Designing a nanobody against a bacterial DUF4326 protein

A surface that mixes charged and greasy side chains poses a chemical problem: a binder must cover the hydrocarbon without stripping water from charges it cannot pair. The site here, on a bacterial DUF4326 domain-containing protein, was of this kind, and the binder was a nanobody. All structures and binding outcomes below came from computation rather than experiment.

The target sequence: MIKIIKINKYKRLVNEYYIGRNFGNLEGSVLGNKFKINRDGDRKEVIEKYRKWLWKEVKKKEGKVWNELMMLVKEVKAGKDIYLSCWCKPLECHGDVIKSCIEWLIKEGH

The starting nanobody: QVQLVESGGGLVQAEGSLRLSCLVSGDVSFYGNKGWYRQAPGKQREFVARIDHDDIITYADSVRGRFTISKDNSKKTLYLQMGSLQPEDTAVYYCRLKSISAYWGQGTQVTVSS

The predicted pose of the binder on its target:
Amino acid sequence: MIKIIKINKYKRLVNEYYIGRNFGNLEGSVLGNKFKINRDGDRKEVIEKYRKWLWKEVKKKEGKVWNELMMLVKEVKAGKDIYLSCWCKPLECHGDVIKSCIEWLIKEGH
Amino acid sequence: QVQLVESGGGLVQAEGSLRLSCLVSGDVSFYGNKGWYRQAPGKQREFVARIDHDDIITYADSVRGRFTISKDNSKKTLYLQMGSLQPEDTAVYYCRLKSISAYWGQGTQVTVSS
Repeated sequence: MIKIIKINKYKRLVNEYYIGRNFGNLEGSVLGNKFKINRDGDRKEVIEKYRKWLWKEVKKKEGKVWNELMMLVKEVKAGKDIYLSCWCKPLECHGDVIKSCIEWLIKEGH
Repeated sequence: QVQLVESGGGLVQAEGSLRLSCLVSGDVSFYGNKGWYRQAPGKQREFVARIDHDDIITYADSVRGRFTISKDNSKKTLYLQMGSLQPEDTAVYYCRLKSISAYWGQGTQVTVSS
């Protein structure tokens, strides 16, 4: 199972993977959203830009995005519950896109 | 299993040079954040250098201009070229990889004599 949660940097969960950008001492993810609300559109527009970017990267089936996704896919296929953490919840965020992508990759036999 | 193995440490005279290597093995992405940290006796572990997931390189002020971080993605190996070494650079040097999880090496001792 894949759950998207709001990060609590003081109380991290087992199998929790931060998917945000660099923030203080919190190391950012390859999967961090490169599009910013206002600069690149409203929340829905930013998430749609992220979705298009992510699927373009996934189609390459190589490189940093692919390798990070495959590591998450492997964890899920091993029967682990994983928590993807970001700052946006309970609001819609790029984590929802990542979840859908992982689920699709597993369904496709990856 | 994921392993980070540092090598290249040792004893060197001041103004000397050393090259550290960190070989990453196991089922892990090498495209995440990669870096070197060090811990001198009686001190907290401190940041030395990093190549982040966007290939942005950052150095601690104390080593800027003397140390060079680099990588070889095909060999899954991270390097630290250390020049103009001084006694205050004496420490155990640790490799760190942060992909979906964080991993540390066991460390390699660097001792700089006057």

Numbering runs sequentially along each chain, not by an antibody scheme. The target offered a loop spanning Glu27 to Val30, a helical stretch bearing Lys64, Asn67, Glu68, Met71, Leu72 and Glu75, and Tyr17 on a strand. Each design was compared with the baseline, the best design up to that point, initially the starting nanobody.

Given Asp27→Glu and Asn33→Phe in CDR1 and Asp52→Trp in CDR2, predicted binding dropped sharply. Binder Asp27 had formed a salt bridge with target Lys74, Asn33 had hydrogen-bonded to the backbone of target Gly28, and Asp52 had grazed target Asn22. The variant had no reliable pose. Two large rings may have crowded the target's loop, but no single change could be blamed.

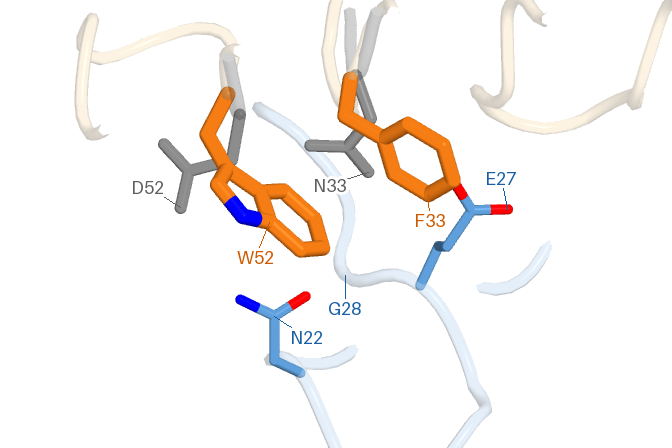
Asp52→Trp and Asn33→Phe laid onto the baseline's pose near target Asn22, Glu27 and Gly28, with old side chains gray, new ones orange and target residues blue. Throughout, dashed lines are the polar contacts of just the one model drawn; the text goes by what most predictions agree on, which may be fewer bonds.

Relative to the baseline, Gly32→Phe in CDR1 made the nanobody a poorer predicted binder. The glycine had no steady contact, whereas the ring packed against target Val30 and Lys64. Contacts with target Glu27 appeared elsewhere, but binder Asp27 lost target Lys74 and binder Tyr31 lost target Gly63. Making room for the ring probably displaced CDR1.

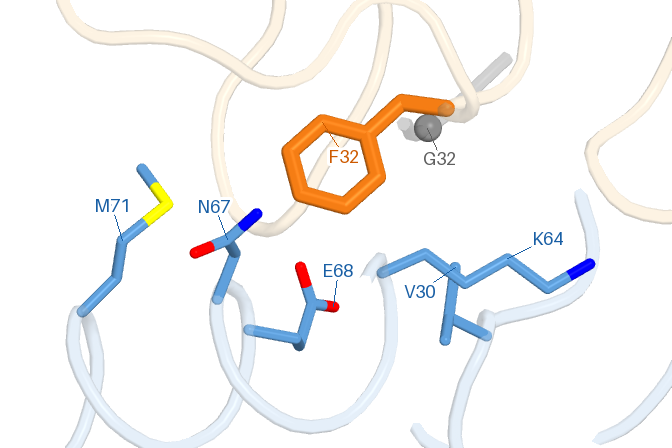
Gly32→Phe beside target Val30, Lys64, Asn67, Glu68 and Met71.

The design carrying Tyr31→His in CDR1 was predicted to underperform the baseline. Tyrosine had lain against target Gly63, Lys64 and Asn67, while histidine kept only Lys64. In this pose the smaller ring apparently covered too little, despite a new hydrogen bond from binder Asp52 to target Asn22.

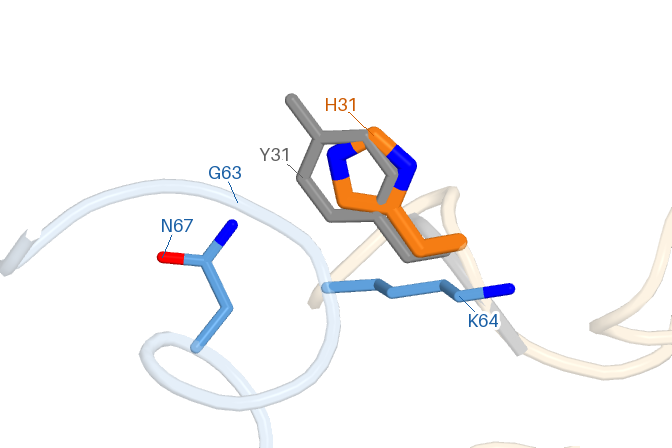
Tyr31→His near target Gly63, Lys64 and Asn67.

With Val28→Ile in CDR1, Ile57→Pro in CDR2 and Ser101→Tyr in CDR3, the modelled complex stayed about as strong as before. Neither Ile28 nor Pro57 held a steady contact. Where the serine had only brushed target Tyr17, Tyr101 packed against target Glu75 and hydrogen-bonded to it. Packing lost from binder Asp27 and His53 may have offset this.

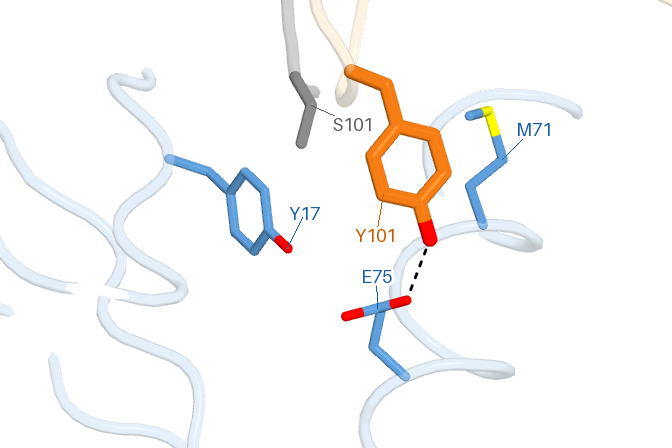
Ser101→Tyr near target Tyr17, Met71 and Glu75.

Predicted binding, given Ser99→Thr in CDR3, stayed level. The serine had grazed target Glu68, and threonine, with its extra methyl group, packed against target Met71. Binder Asp27 meanwhile lost its packing on target Lys74. The baseline was still the starting nanobody.

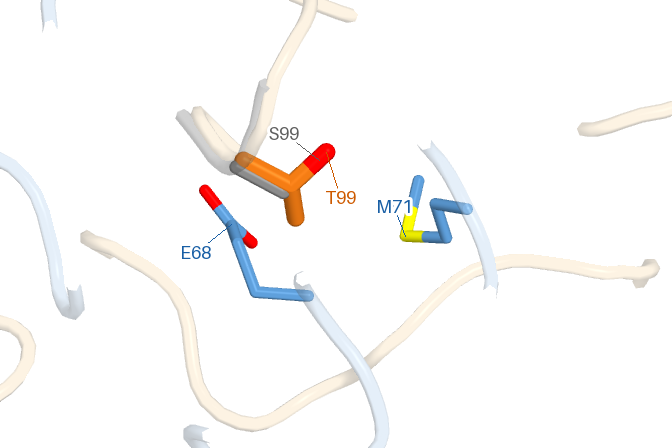
Ser99→Thr near target Glu68 and Met71.

Together, Arg96→Lys, Ser99→Thr and Ser101→Tyr in CDR3 made the nanobody a better predicted binder. Lys96 kept arginine's salt bridge to target Glu27, which also gained a hydrogen bond from binder Asn33. Thr99 met target Met71, and Tyr101 lay across target Tyr17, Met71 and Glu75, hydrogen-bonding to Glu75. Tyrosine suits such a boundary, with a ring for the greasy part and a hydroxyl for the acid. Credit belonged to the combination, however, and all three changes entered the baseline.

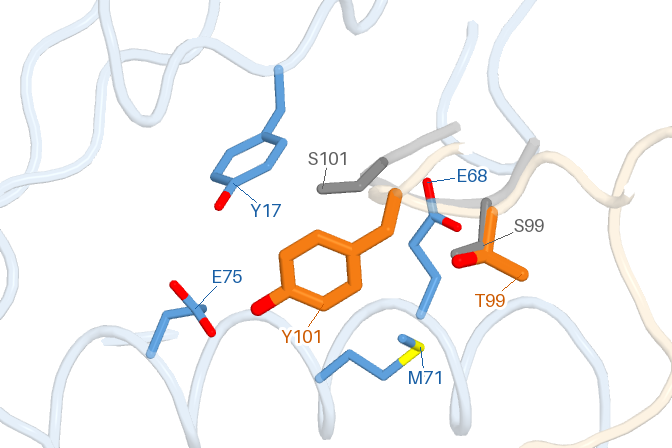
Ser101→Tyr and Ser99→Thr beside target Tyr17, Glu68, Met71 and Glu75.

The design with Tyr103→Phe in CDR3 roughly matched the baseline in predicted binding. Tyrosine had only skimmed target Met71 and phenylalanine made no steady contact, so the hydroxyl seemed dispensable. A salt bridge appeared between binder Arg50 and target Glu27 without a clear benefit, and Tyr103 was retained.

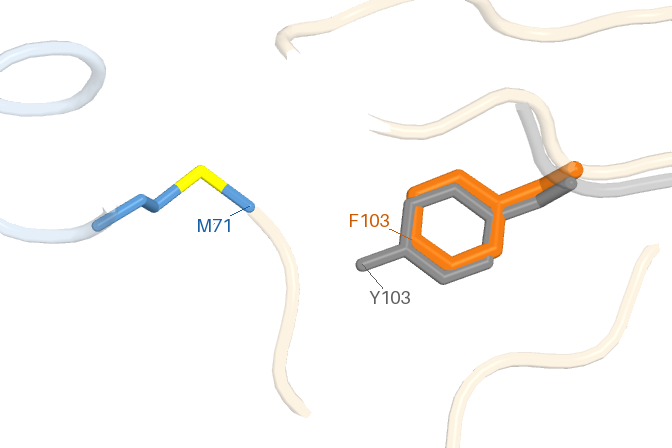
Tyr103→Phe near target Met71.

Owing to Asp27→Leu in CDR1, the modelled complex strengthened. The aspartate had by now lost steady contact with the target, and leucine only brushed target Met71. Binder Arg50 gained a salt bridge to target Glu27, while binder Thr99 slipped off Met71. These contacts explained little, especially as the same bridge had appeared with Tyr103→Phe. Removing an unpaired negative charge near an acid-bearing helix may have helped. Leu27 joined the baseline.

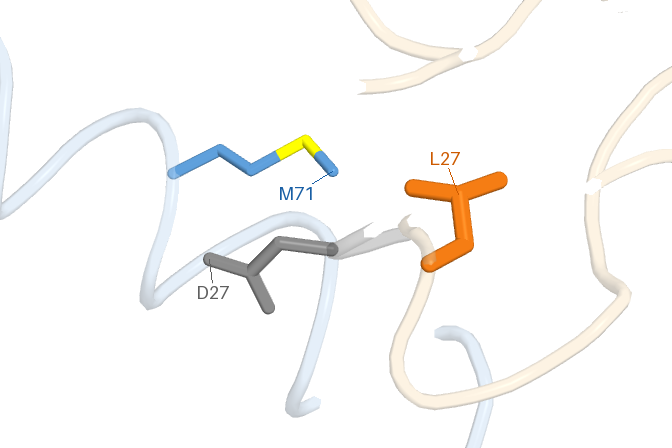
Asp27→Leu near target Met71, with the old binder laid onto the new pose.

Given Lys96→Glu in CDR3, predicted binding fell steeply. A salt bridge to target Glu27 gave way to two negative charges close together, and binder Lys98 also lost its packing on Glu27. Repulsion was the likely cause, consistent with both arginine and lysine having served at this position.

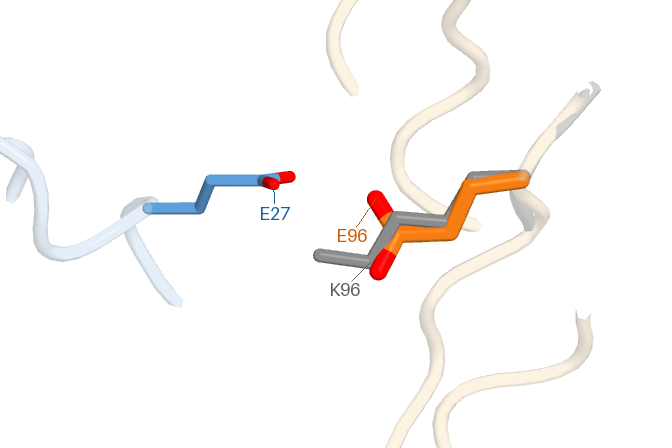
Lys96→Glu beside target Glu27.

Compared with the baseline, Asn33→Asp in CDR1 made a far poorer predicted binder. Asparagine had packed against target Glu27 and hydrogen-bonded to the backbone of target Gly28, but the variant could not be placed with confidence. Aspartate has nearly the same shape, so the loss probably came from exchanging a hydrogen-bond donor for a negative charge beside Glu27.

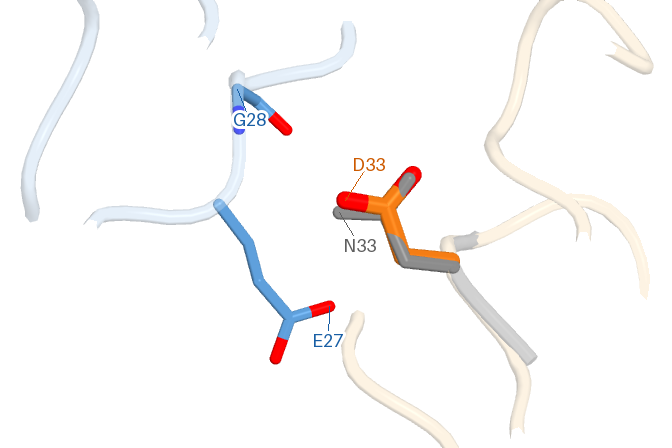
Asn33→Asp laid onto the baseline's pose near target Glu27 and Gly28.

The nanobody carrying Lys98→Asn in CDR3 was expected to bind less well than the baseline. Asparagine packed against target Glu27, as lysine had, and even added a hydrogen bond. Yet binder Ser29 lost its hydrogen bond to target Asn67, and binder Tyr101 left target Met71. A positive charge near Glu27 may have been worth more than a neutral hydrogen bond.

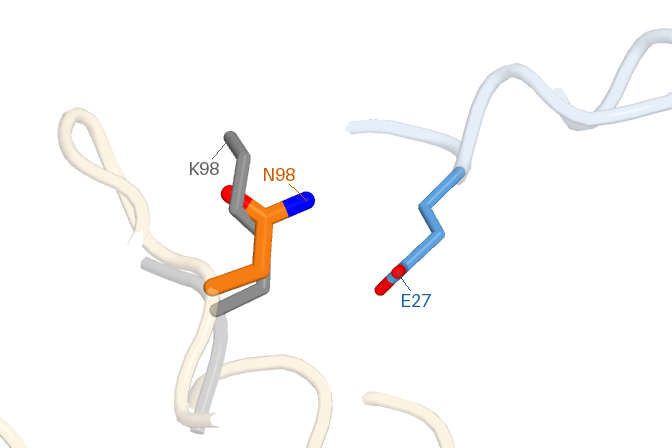
Lys98→Asn beside target Glu27.

With Tyr31→Phe in CDR1, the complex kept about the same predicted strength. In this baseline, tyrosine touched target Val30, Lys64, Asn67, Glu68 and Met71 and hydrogen-bonded to Glu68. Phenylalanine gave up Val30 and the hydrogen bond but kept the rest, suggesting that the hydroxyl added little. The change was not kept.

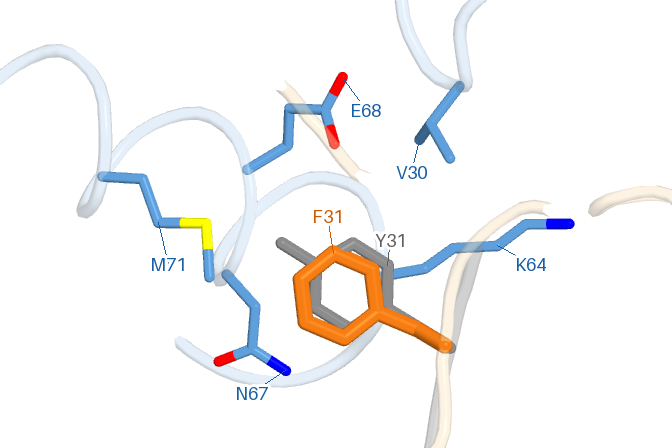
Tyr31→Phe among target Val30, Lys64, Asn67, Glu68 and Met71.

Binding, given Ile100→Pro in CDR3, was predicted to drop a long way. Both residues packed against target Tyr17, Glu68, Met71 and Leu72, but only isoleucine made a backbone hydrogen bond to Glu68. Proline has no amide hydrogen to donate and restricts the backbone, either of which could explain the cost. Binder Ser29 also lost its hydrogen bond to target Asn67.

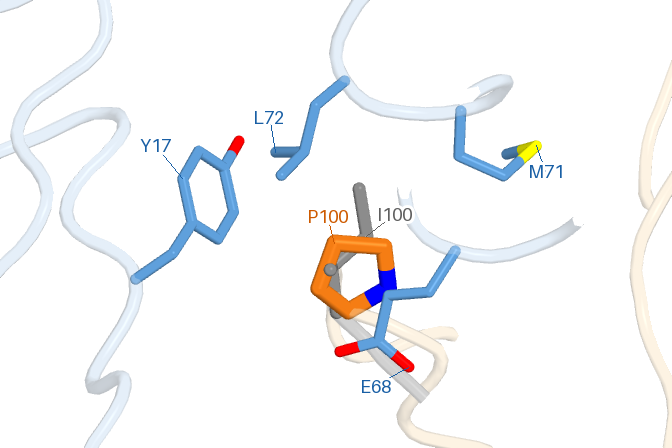
Ile100→Pro against target Tyr17, Glu68, Met71 and Leu72.

Relative to the current baseline, Tyr31→His in CDR1 made a better predicted binder. Histidine gave up tyrosine's contacts with target Val30 and Met71 but kept Lys64, Asn67 and Glu68, including a hydrogen bond to Glu68, and binder Thr99 regained Met71. In the starting nanobody the same change had hurt, with histidine reaching only Lys64. The intervening changes had apparently seated this position where a compact polar ring fitted well. His31 was carried forward.

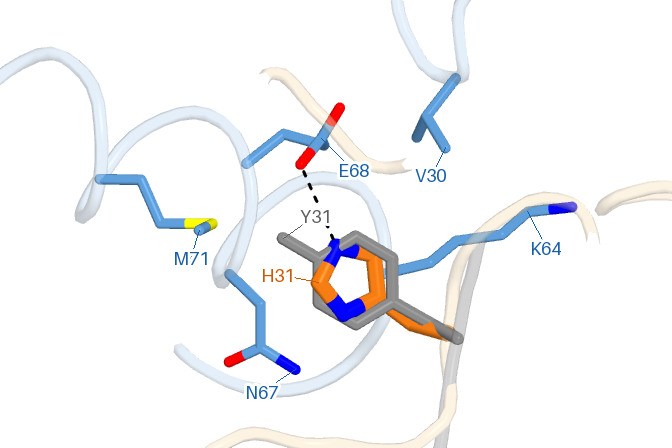
Tyr31→His among target Val30, Lys64, Asn67, Glu68 and Met71.

The design bearing Asp52→Glu in CDR2 fell short of the baseline in predicted binding. The longer side chain turned a glancing contact with target Asn22 into a hydrogen bond, but binder Asp54 lost its salt bridge to target Lys64. The extra length may have shifted CDR2, making a poor trade.

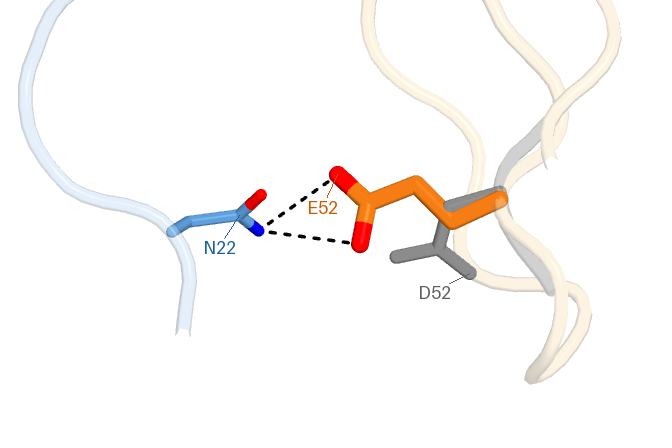
Asp52→Glu beside target Asn22.

Owing to Ser29→Gln in CDR1, Asp52→Ser in CDR2 and Ile100→Leu in CDR3, the modelled complex weakened greatly. Binder Gln29 kept the hydrogen bond to target Asn67 but packed on Gly63 instead. Ser52, like aspartate, only grazed target Asn22. Leu100 kept its backbone hydrogen bond to target Glu68 but stopped packing against it. Binder His31, Asp54 and Thr99 lost contacts with target Asn67, Lys64 and Met71, respectively. The helix seemed less closely held, though the blame could not be divided.

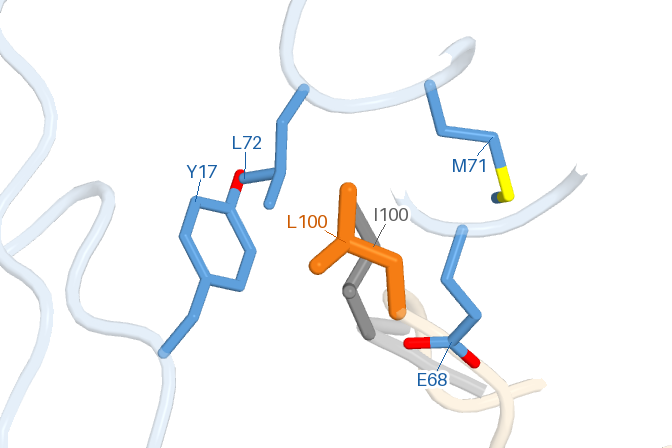
Ile100→Leu against target Tyr17, Glu68, Met71 and Leu72.

Given Asp52→Tyr in CDR2, predicted binding dropped sharply. Aspartate had scarcely reached target Asn22, yet replacing it left no trustworthy pose. Alongside the glutamate and tryptophan designs, this suggested little room for a larger side chain, although aspartate might also have helped to shape CDR2.

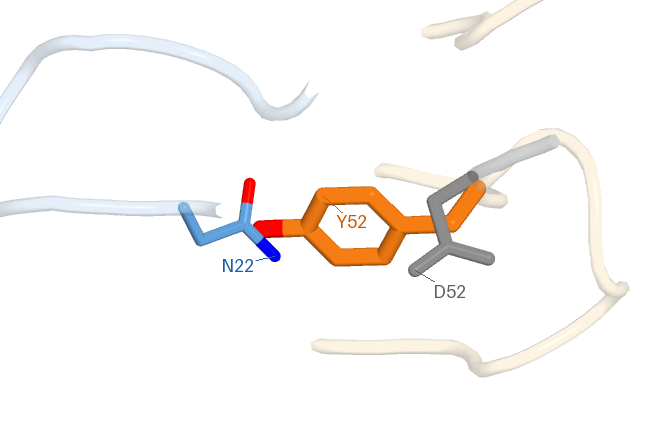
Asp52→Tyr laid onto the baseline's pose near target Asn22.

Against the baseline, His53→Ile in CDR2 with Lys98→Glu and Tyr103→Met in CDR3 made a much poorer predicted binder. Binder His53 had packed against target Ser29 and Val30, hydrogen-bonding to the backbone of Ser29 and, through its own backbone, to target Lys64. Lys98 had rested on target Glu27, and Tyr103 had skimmed target Met71. No dependable pose remained. Losing the polar ring and putting an acid beside Glu27 were both plausible causes, but neither was isolated.

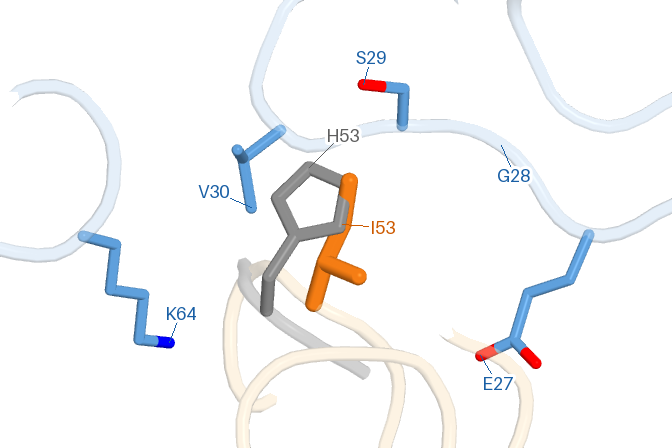
His53→Ile near target Glu27, Gly28, Ser29, Val30 and Lys64.

The best design overall carried Asp27→Leu, Tyr31→His, Arg96→Lys, Ser99→Thr and Ser101→Tyr. It was predicted to bind far better than the starting nanobody, with moderate confidence in the modelled interface.

Its sequence: QVQLVESGGGLVQAEGSLRLSCLVSGLVSFHGNKGWYRQAPGKQREFVARIDHDDIITYADSVRGRFTISKDNSKKTLYLQMGSLQPEDTAVYYCKLKTIYAYWGQGTQVTVSS

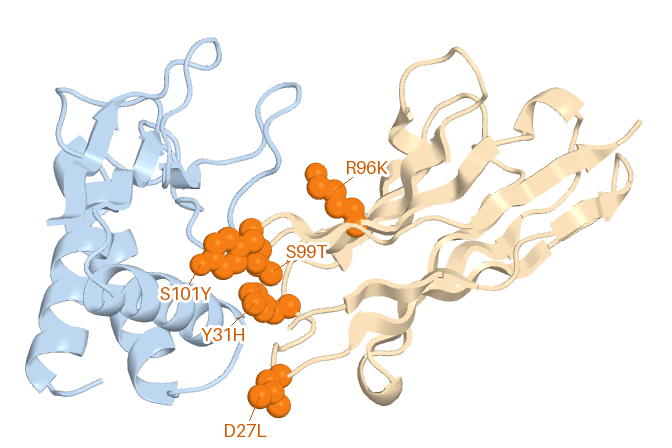
The whole final complex, with the target pale blue, the binder pale orange and side chains that differ from the start as orange spheres.

Around target Glu27, the predictions favored positive charges and hydrogen-bond donors, supplied by binder Arg50, Lys96, Lys98 and Asn33. Over target Tyr17, Met71 and Leu72, they favored hydrophobic cover from binder Ile100, with its backbone free to bond to target Glu68. Binder Thr99 and Tyr101 extended that cover, and Tyr101 reached target Glu75.

Along the rest of the target's helix, the favored design was polar: binder Ser29 met Asn67, Asp54 paired with Lys64, and His31 met Glu68, though histidine helped only after other changes. Binder His53 linked the target's loop and helix, and at binder position 27 leucine was preferred to an unpaired aspartate. The predictions argued against acids at binder positions 33 and 96, loss of the lysine at 98, proline at 100, and larger side chains at 32 and 52, even where a change brought a new contact.